Substitutions in a Helical Minibinder for RNA Pyrophosphohydrolase

The target was an RNA pyrophosphohydrolase from Alphaproteobacteria, or possibly one domain of it.

Target sequence: MIQSEQESLPYRQCAGIVLFNNSGMVLVGKRIDQISEAWQMPQGGIDANEEPLEAALRELEEEINTANVEILAESKNWYQYDLPKNLRGKLWKGKYRGQNQKWFAMKYLGEDNEIQPQSVKKPEFDDWKWVDIEDLPRVAIKFKQDIYRSISVEFYEISKSLREKINSV

Its binding site spanned a helix, neighboring strands and loops, where hydrophobic residues such as Leu53, Leu57 and Ile71 lay among the acidic Glu51, Glu54, Glu70 and Glu74. The binder, 65 residues long, faced it with two helices.

Starting binder: MKERERLREMFALFLSLFARFLQRFIRNGMRTEKGFKRLRRFLKAFFQQYKRFEKRMEEERQEER

Here is the predicted structure of the unmutated complex.
Amino acid sequence: MIQSEQESLPYRQCAGIVLFNNSGMVLVGKRIDQISEAWQMPQGGIDANEEPLEAALRELEEEINTANVEILAESKNWYQYDLPKNLRGKLWKGKYRGQNQKWFAMKYLGEDNEIQPQSVKKPEFDDWKWVDIEDLPRVAIKFKQDIYRSISVEFYEISKSLREKINSV
Amino acid sequence: MKERERLREMFALFLSLFARFLQRFIRNGMRTEKGFKRLRRFLKAFFQQYKRFEKRMEEERQEER
């Protein structure tokens, strides 16, 4: 794909979820179809006529089998990245140059044993864990590391606030 | 005082997001079963968020005494 053709492709419109537990840690999953050992936060495409928050809630339930959450924040801006050249045409039938993502911070209200990414209709993750928000760039696949760093900065104070509440008992 | 202000800001955010959904639903979603299913989901989420907001506001009021 030549440079000018890639610049004419649209961005895939996506919603993502920064899902916090009571300690302010963030949920990440390991994709089944990924060769690398990288981890990612739940995310997926926004359907036609679907609001970003609506899509976030739907994708969360589709990927981890629960949407028992409280909405804490919406990202101020959309986060955009281009796919690396070696992945263009391999992802999404070559239709998109990258993703344009709106992120939502949410607090998980259920028990950890209710998080069952392999109990859903079309599993996307085969493993999951809680990580410190500061570790998000480190655990992500390389081409997502900068965007995950920006997300971690934007929602850091939510993580800190949750940690401080649990320590004030 | 500071925590109650934070709780009001969080609920105001949620309310604004819910209002955007309702606006789109009125324009498009009322004409389909898929839209009606989406409305039910959002109404459940709204009711749950409101109940939690009210409970937290009362708890903060009592803790300030």

All structures and outcomes here were computed, and none was measured. Each mutant was made from, and compared with, the best design so far, called the parent.

The first mutant had lysine in place of both Glu3 and Arg38. Glu3, in helix 1, had formed a salt bridge with target Lys165; Arg38, in helix 2, had bridged to target Glu54 and hydrogen-bonded to the backbone of target Asn49. Weaker binding was computed. No reliable pose emerged, and the two effects could not be separated.

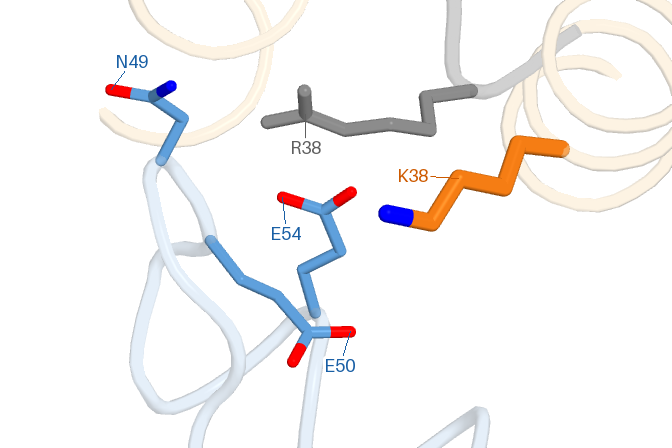
Lysine in place of Arg38 near target Asn49, Glu50 and Glu54, with the old side chain gray, the new one orange and target residues blue. Here and below, any dashes link polar atoms that lie close in one sampled model; the text goes by what most predictions agree on, which may be fewer bonds.

Isoleucine in place of Arg38 changed that polar contact alone. The predicted result was a looser binder than the parent, with an uncertain placement. Isoleucine offers neither charge nor a side-chain hydrogen bond, which probably explained the loss.

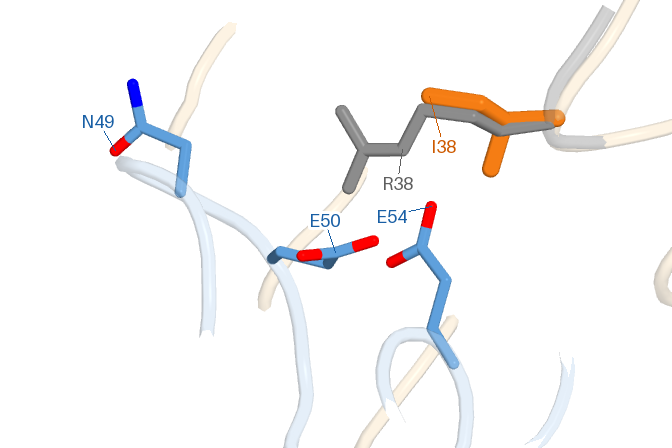
Isoleucine in place of Arg38, overlaid on the parent's pose, near target Asn49, Glu50 and Glu54.

Arginine was put in place of Gln48, a helix 2 residue without lasting target contacts. This mutant was expected to bind far more avidly, and it became the parent. Arg48 hydrogen-bonded to the backbone of target Ala67 and lay against target Asn68 and Leu109. Its greater length apparently brought these loops within reach.

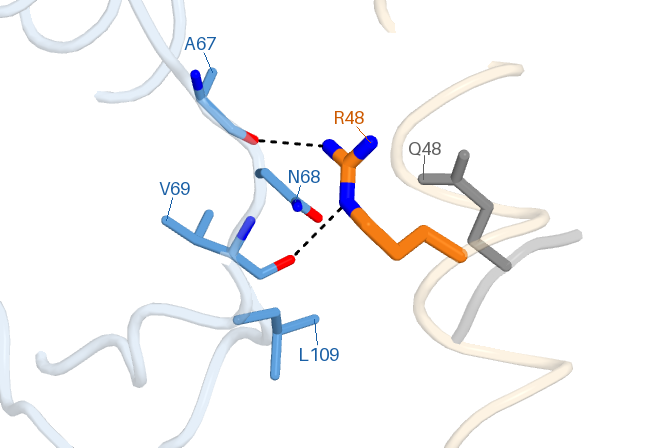
Arginine in place of Gln48, with target Ala67, Asn68, Val69 and Leu109.

Histidine in place of Arg24, in helix 1, came with glutamate in place of Arg38. The arginines had paired with target Glu51 and Glu54, respectively. Next to the parent, the mutant bound far worse in the model. His24 hydrogen-bonded to the backbone of target Asn49, while Glu38 bridged to target Arg58 but sat near target Glu50 and Glu54. Repulsion and the two lost salt bridges plausibly outweighed the new contacts.

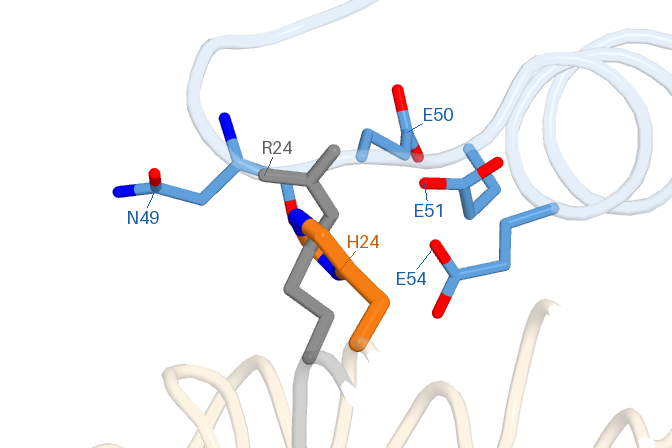
Histidine in place of Arg24, with target Asn49, Glu50, Glu51 and Glu54.

Glutamate was tried in place of Phe14, which had rested on target Leu53 and Ile71 from helix 1. With this substitution, the complex was predicted to be much less stable. No dependable pose was found; burying a charge against hydrophobic side chains was the likely cost.

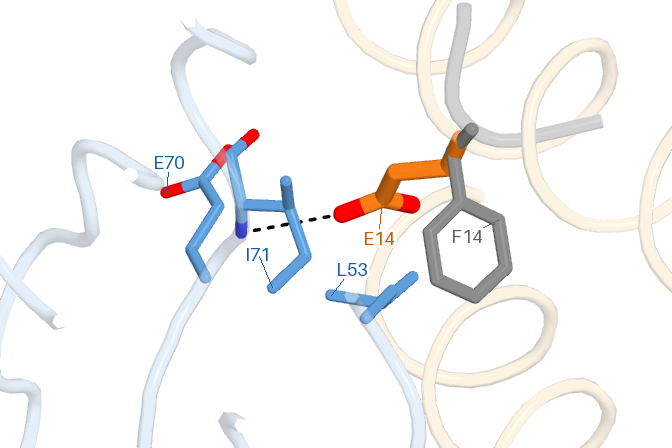
Glutamate in place of Phe14, with target Leu53, Glu70 and Ile71.

Aspartate went in place of Arg52 in helix 2. The arginine had bridged to target Glu70 and touched target Leu109, although it lay near the positive target Lys107. In silico, affinity fell. Asp52 kept neither favorable contact and sat close to Glu70, presumably turning attraction into repulsion.

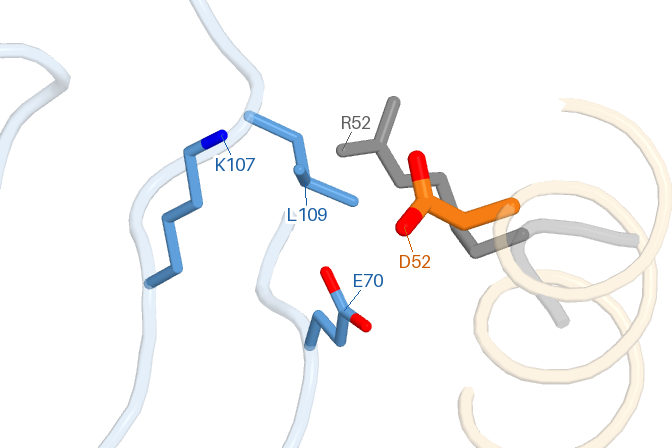
Aspartate in place of Arg52, with target Glu70, Lys107 and Leu109.

One mutant combined tyrosine in place of Phe14, lysine in place of Arg38 and leucine in place of Gln49. Phe14 had touched target Leu53 and Ile71, Arg38 had held target Asn49 and Glu54, and Gln49, in helix 2, had hydrogen-bonded to the backbone of Ile71. Computed binding was far weaker. The pose was too uncertain to apportion blame.

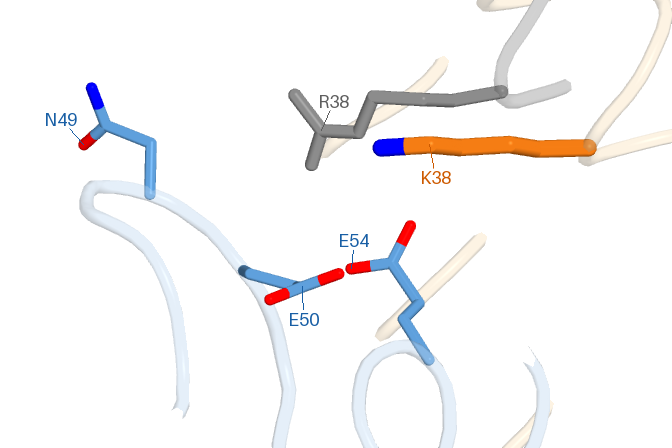
Lysine in place of Arg38, with target Asn49, Glu50 and Glu54.

Glutamate in place of Arg38, the partner of target Asn49 and Glu54, was then tested alone. The predicted binder was much looser than the parent and had no well-defined pose. Charge reversal thus sufficed for a large loss, probably because this part of the target was already acidic.

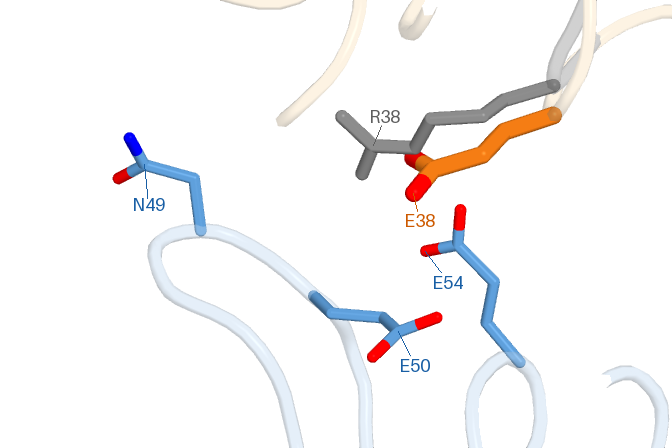
Glutamate in place of Arg38, overlaid on the parent's pose, near target Asn49, Glu50 and Glu54.

Phenylalanine was put in place of Arg20, which in this parent bridged from helix 1 to target Glu51. The mutant was expected to bind far less avidly. Phe20 found no steady partner, and binder Leu13 left target Ala73, although binder Arg41 gained a bridge to target Glu61. An aromatic ring may have suited this acidic spot poorly, but the contacts did not clearly explain so large a loss.

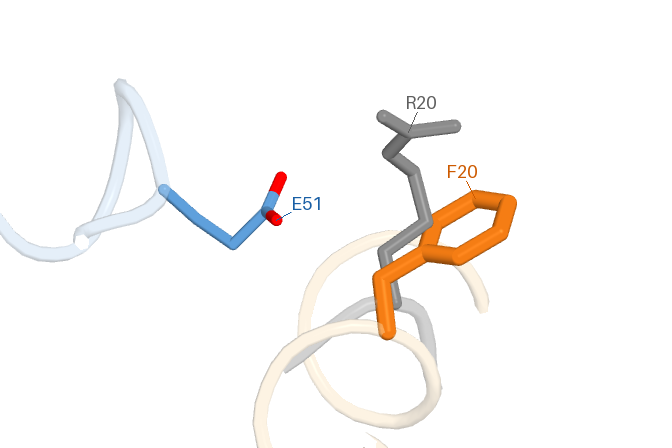
Phenylalanine in place of Arg20, with target Glu51.

Tyrosine went in place of Leu17, a helix 1 residue then touching only target Leu53. Relative to the parent, modelled binding was better, and the substitution was kept. Tyr17 contacted target Glu51, Pro52, Leu53, Glu74 and Phe104 and hydrogen-bonded to Glu74, while binder Phe42 reached target Leu57. The ring seemingly filled more of the hydrophobic surface, with its hydroxyl suiting the acidic edge.

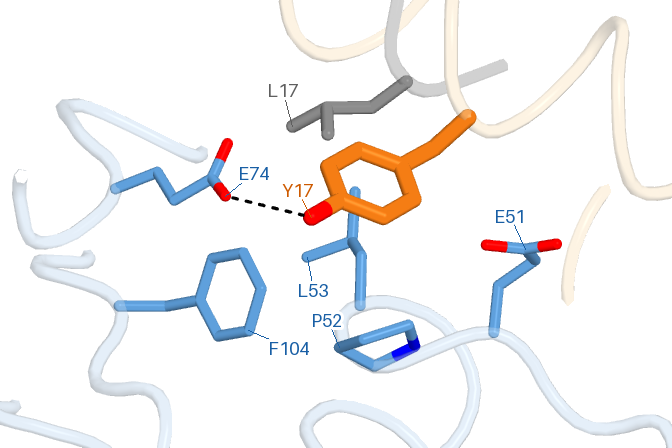
Tyrosine in place of Leu17, with target Glu51, Pro52, Leu53, Glu74 and Phe104.

Leucine in place of both Arg20 and Phe21 accompanied tyrosine in place of Arg38. The arginines had bridged to target Glu51 and Glu54, and Phe21 had lain against Glu54. Given these substitutions, a much less stable complex was predicted. No trustworthy pose resulted, though removing two positive charges from an acidic patch was a plausible cause.

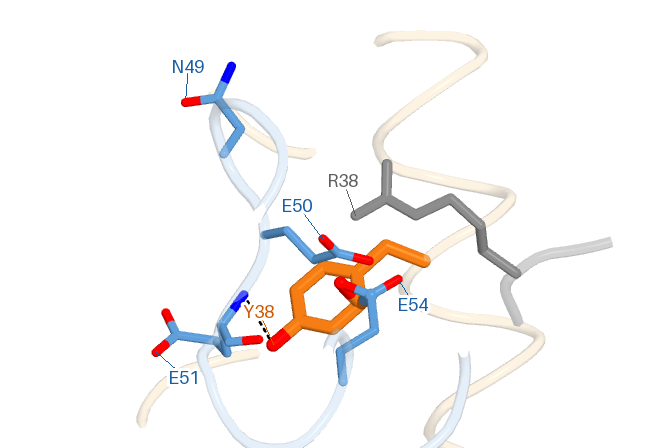
Tyrosine in place of Arg38, with target Asn49, Glu50, Glu51 and Glu54.

Isoleucine in place of Leu13 was paired with phenylalanine in place of Arg41. Leu13 had touched target Ala73 and Glu74; Arg41, in helix 2, had touched target Arg58 and bridged to target Glu61. Affinity rose in silico, and both substitutions were carried forward. Ile13 kept the same neighbors, Phe41 lay on target Leu57 and Arg58, and binder Phe14 also reached Leu57. Better hydrophobic packing may have repaid the lost salt bridge, although neither substitution was tested alone.

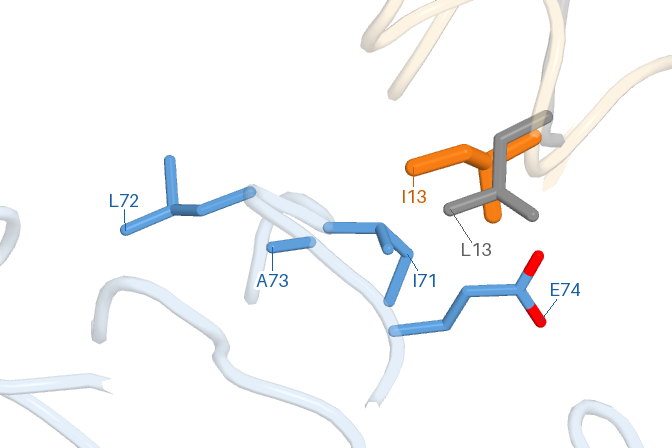
Isoleucine in place of Leu13, with target Ile71, Leu72, Ala73 and Glu74.

Isoleucine was tried in place of Ala45, which had only grazed target Leu57 from helix 2. The calculation gave weaker binding. Ile45 did press against Leu57, but binder Ile13 lost target Ala73 and Glu74 as other contacts rearranged. The added bulk may have disturbed the seating of helix 1.

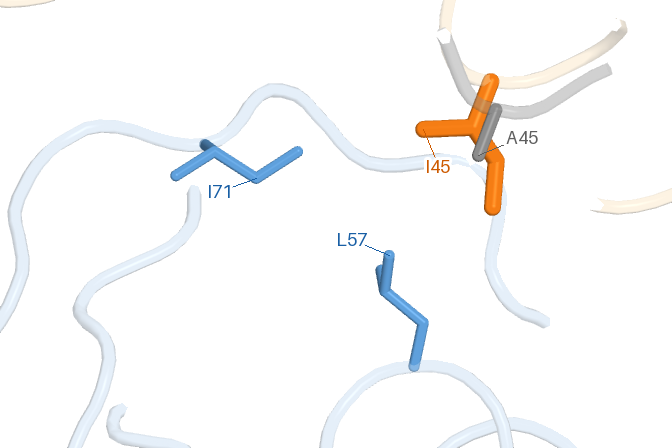
Isoleucine in place of Ala45, with target Leu57 and Ile71.

Another mutant had isoleucine in place of Arg6, arginine in place of Met10 and leucine in place of Gln49. Arg6 had sat near the like-charged target Lys165, Met10 had rested on target Leu72, and Gln49 had contacted target Glu70 and the Ile71 backbone. The predicted binder was far looser than the parent. Ile6 made no lasting contact, Arg10 kept Leu72 and bridged to Glu70, and Leu49 scarcely reached Glu70. Binder Phe14 lost target Leu53, Leu57 and Ile71, which probably mattered.

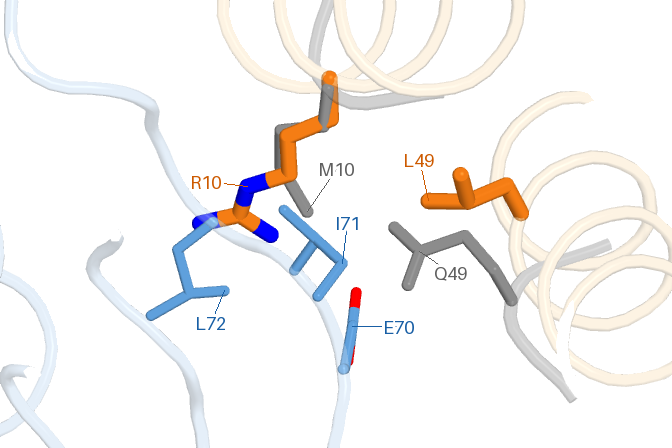
Arginine in place of Met10 and leucine in place of Gln49, with target Glu70, Ile71 and Leu72.

Leucine in place of Gln49, the hydrogen-bond partner of target Ile71, was next examined alone. This mutant was expected to bind much less avidly. The binder shifted, Leu49 only brushed target Glu70, and Phe14 lost the same three contacts. The glutamine's bond to the backbone, which leucine's side chain cannot make, apparently positioned the hydrophobic face.

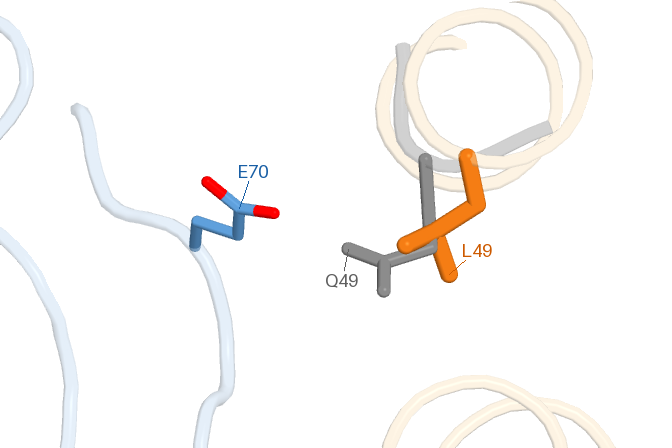
Leucine in place of Gln49 near target Glu70, with the parent overlaid on the mutant's pose.

In helix 1, arginine in place of Met10 came with methionine in place of Phe14 and lysine in place of Ser16. Met10 had touched target Leu72, Phe14 had covered target Leu53, Leu57 and Ile71, and Ser16 had had no regular partner. Beside the parent, this mutant bound better in the model, and it became the new parent. Arg10 kept Leu72, Met14 kept only Leu53, and Lys16 bridged to target Glu74, while binder Arg20 lost its bridge to target Glu51. Added positive charge may have suited the acidic site, but no single substitution could be credited.

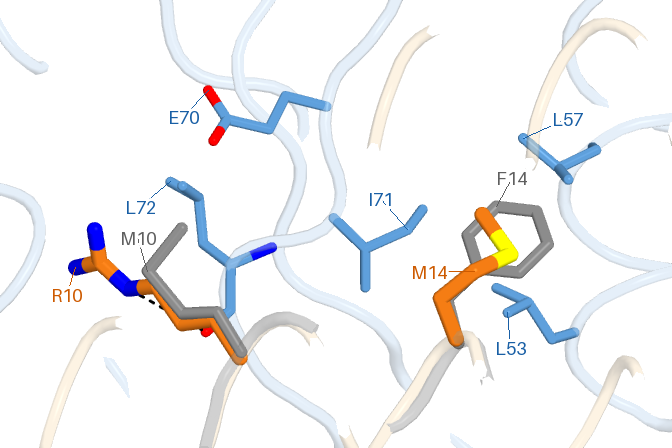
Methionine in place of Phe14 and arginine in place of Met10, with target Leu53, Leu57, Glu70, Ile71 and Leu72.

Leucine in place of Gln49 was repeated in this parent, where the glutamine still contacted target Glu70 and Ile71. With it, the predicted complex was far less stable. The binder moved, and Leu49 had no steady contact. Binder Arg10 took up a hydrogen bond to the Ile71 backbone, but binder Met14, Tyr17 and Phe21 lost target Leu53, Pro52 and Glu54, respectively. Gln49 again seemed to set the binder's position.

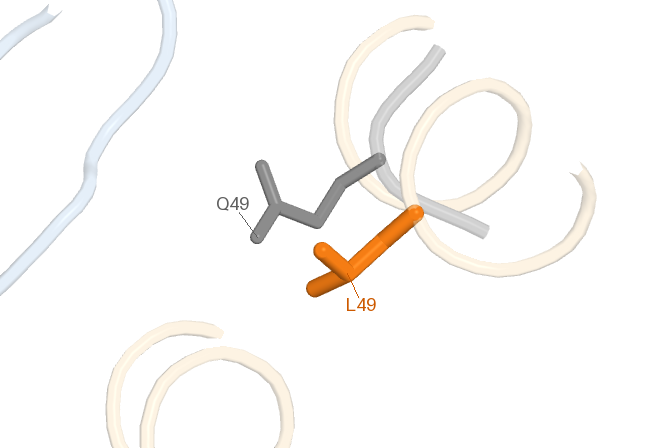
Leucine in place of Gln49, with the parent overlaid on the mutant's pose and no target residue near enough to show.

Isoleucine in place of Arg8, phenylalanine in place of Ala19 and glutamine in place of the terminal Arg65 altered three residues without persistent target contacts. In silico, affinity was about the same, and the parent was retained. The new residues also stayed clear of the target, which probably explained the indifference.

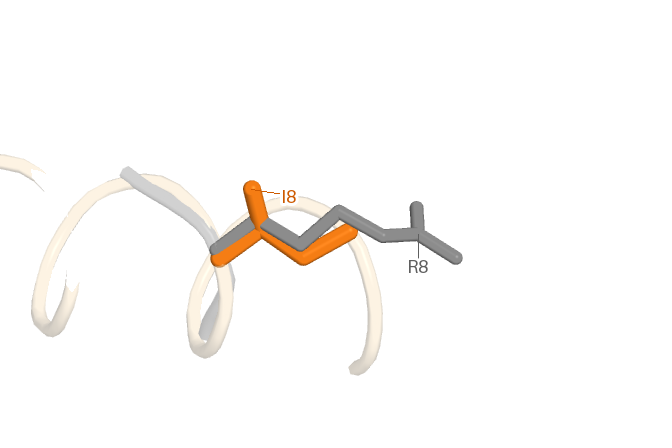
Isoleucine in place of Arg8, with no target residue close enough to draw.

Arginine in place of Lys37 and alanine in place of Lys51 changed two helix 2 residues that had not engaged the target. Computed binding was essentially unaltered, so the parent stood. Neither replacement made a steady contact, suggesting that both positions lay outside the interface.

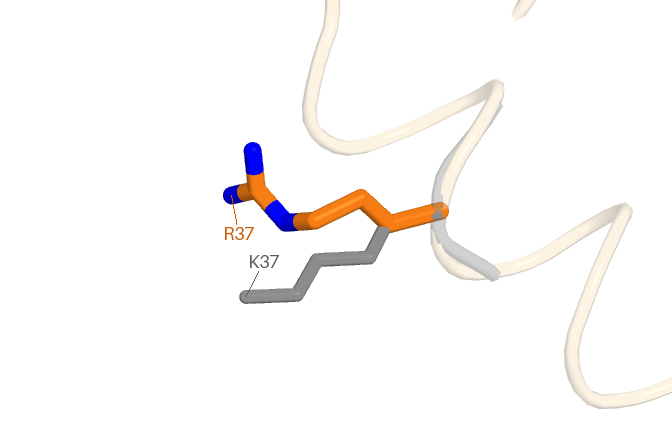
Arginine in place of Lys37, with no target residue within drawing range.

The best design overall carried Arg10, Ile13, Met14, Lys16, Tyr17, Phe41 and Arg48. It was predicted to bind far better than the starting binder, through a confidently modelled interface.

Final binder: MKERERLRERFAIMLKYFARFLQRFIRNGMRTEKGFKRLRFFLKAFFRQYKRFEKRMEEERQEER

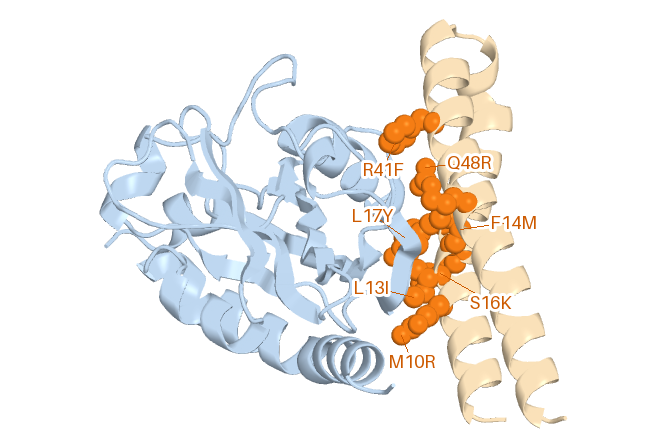
The final complex, with the target pale blue, the binder pale orange and side chains that differ from the start as orange spheres.

The predictions favored a hydrophobic center edged with positive charge and fixed by hydrogen bonds to the target's backbone. In the center, binder Met14, Tyr17, Phe41 and Phe42 covered target Leu53 and Leu57, with Tyr17 also bonding to target Glu74. Around it, binder Lys16, Arg24, Arg38, Arg52 and Arg56 paired with target Glu74, Glu51, Glu54 and, for the last two, Glu70. Backbone bonds favored long polar side chains: binder Arg38 to target Asn49, binder Arg48 to target Ala67, and binder Gln49 to target Ile71. The predictions disfavored acidic residues at binder positions 14, 38 and 52, phenylalanine at 20, isoleucine at 38 or 45, and leucine at 49, while tolerating the substitutions tried away from the interface.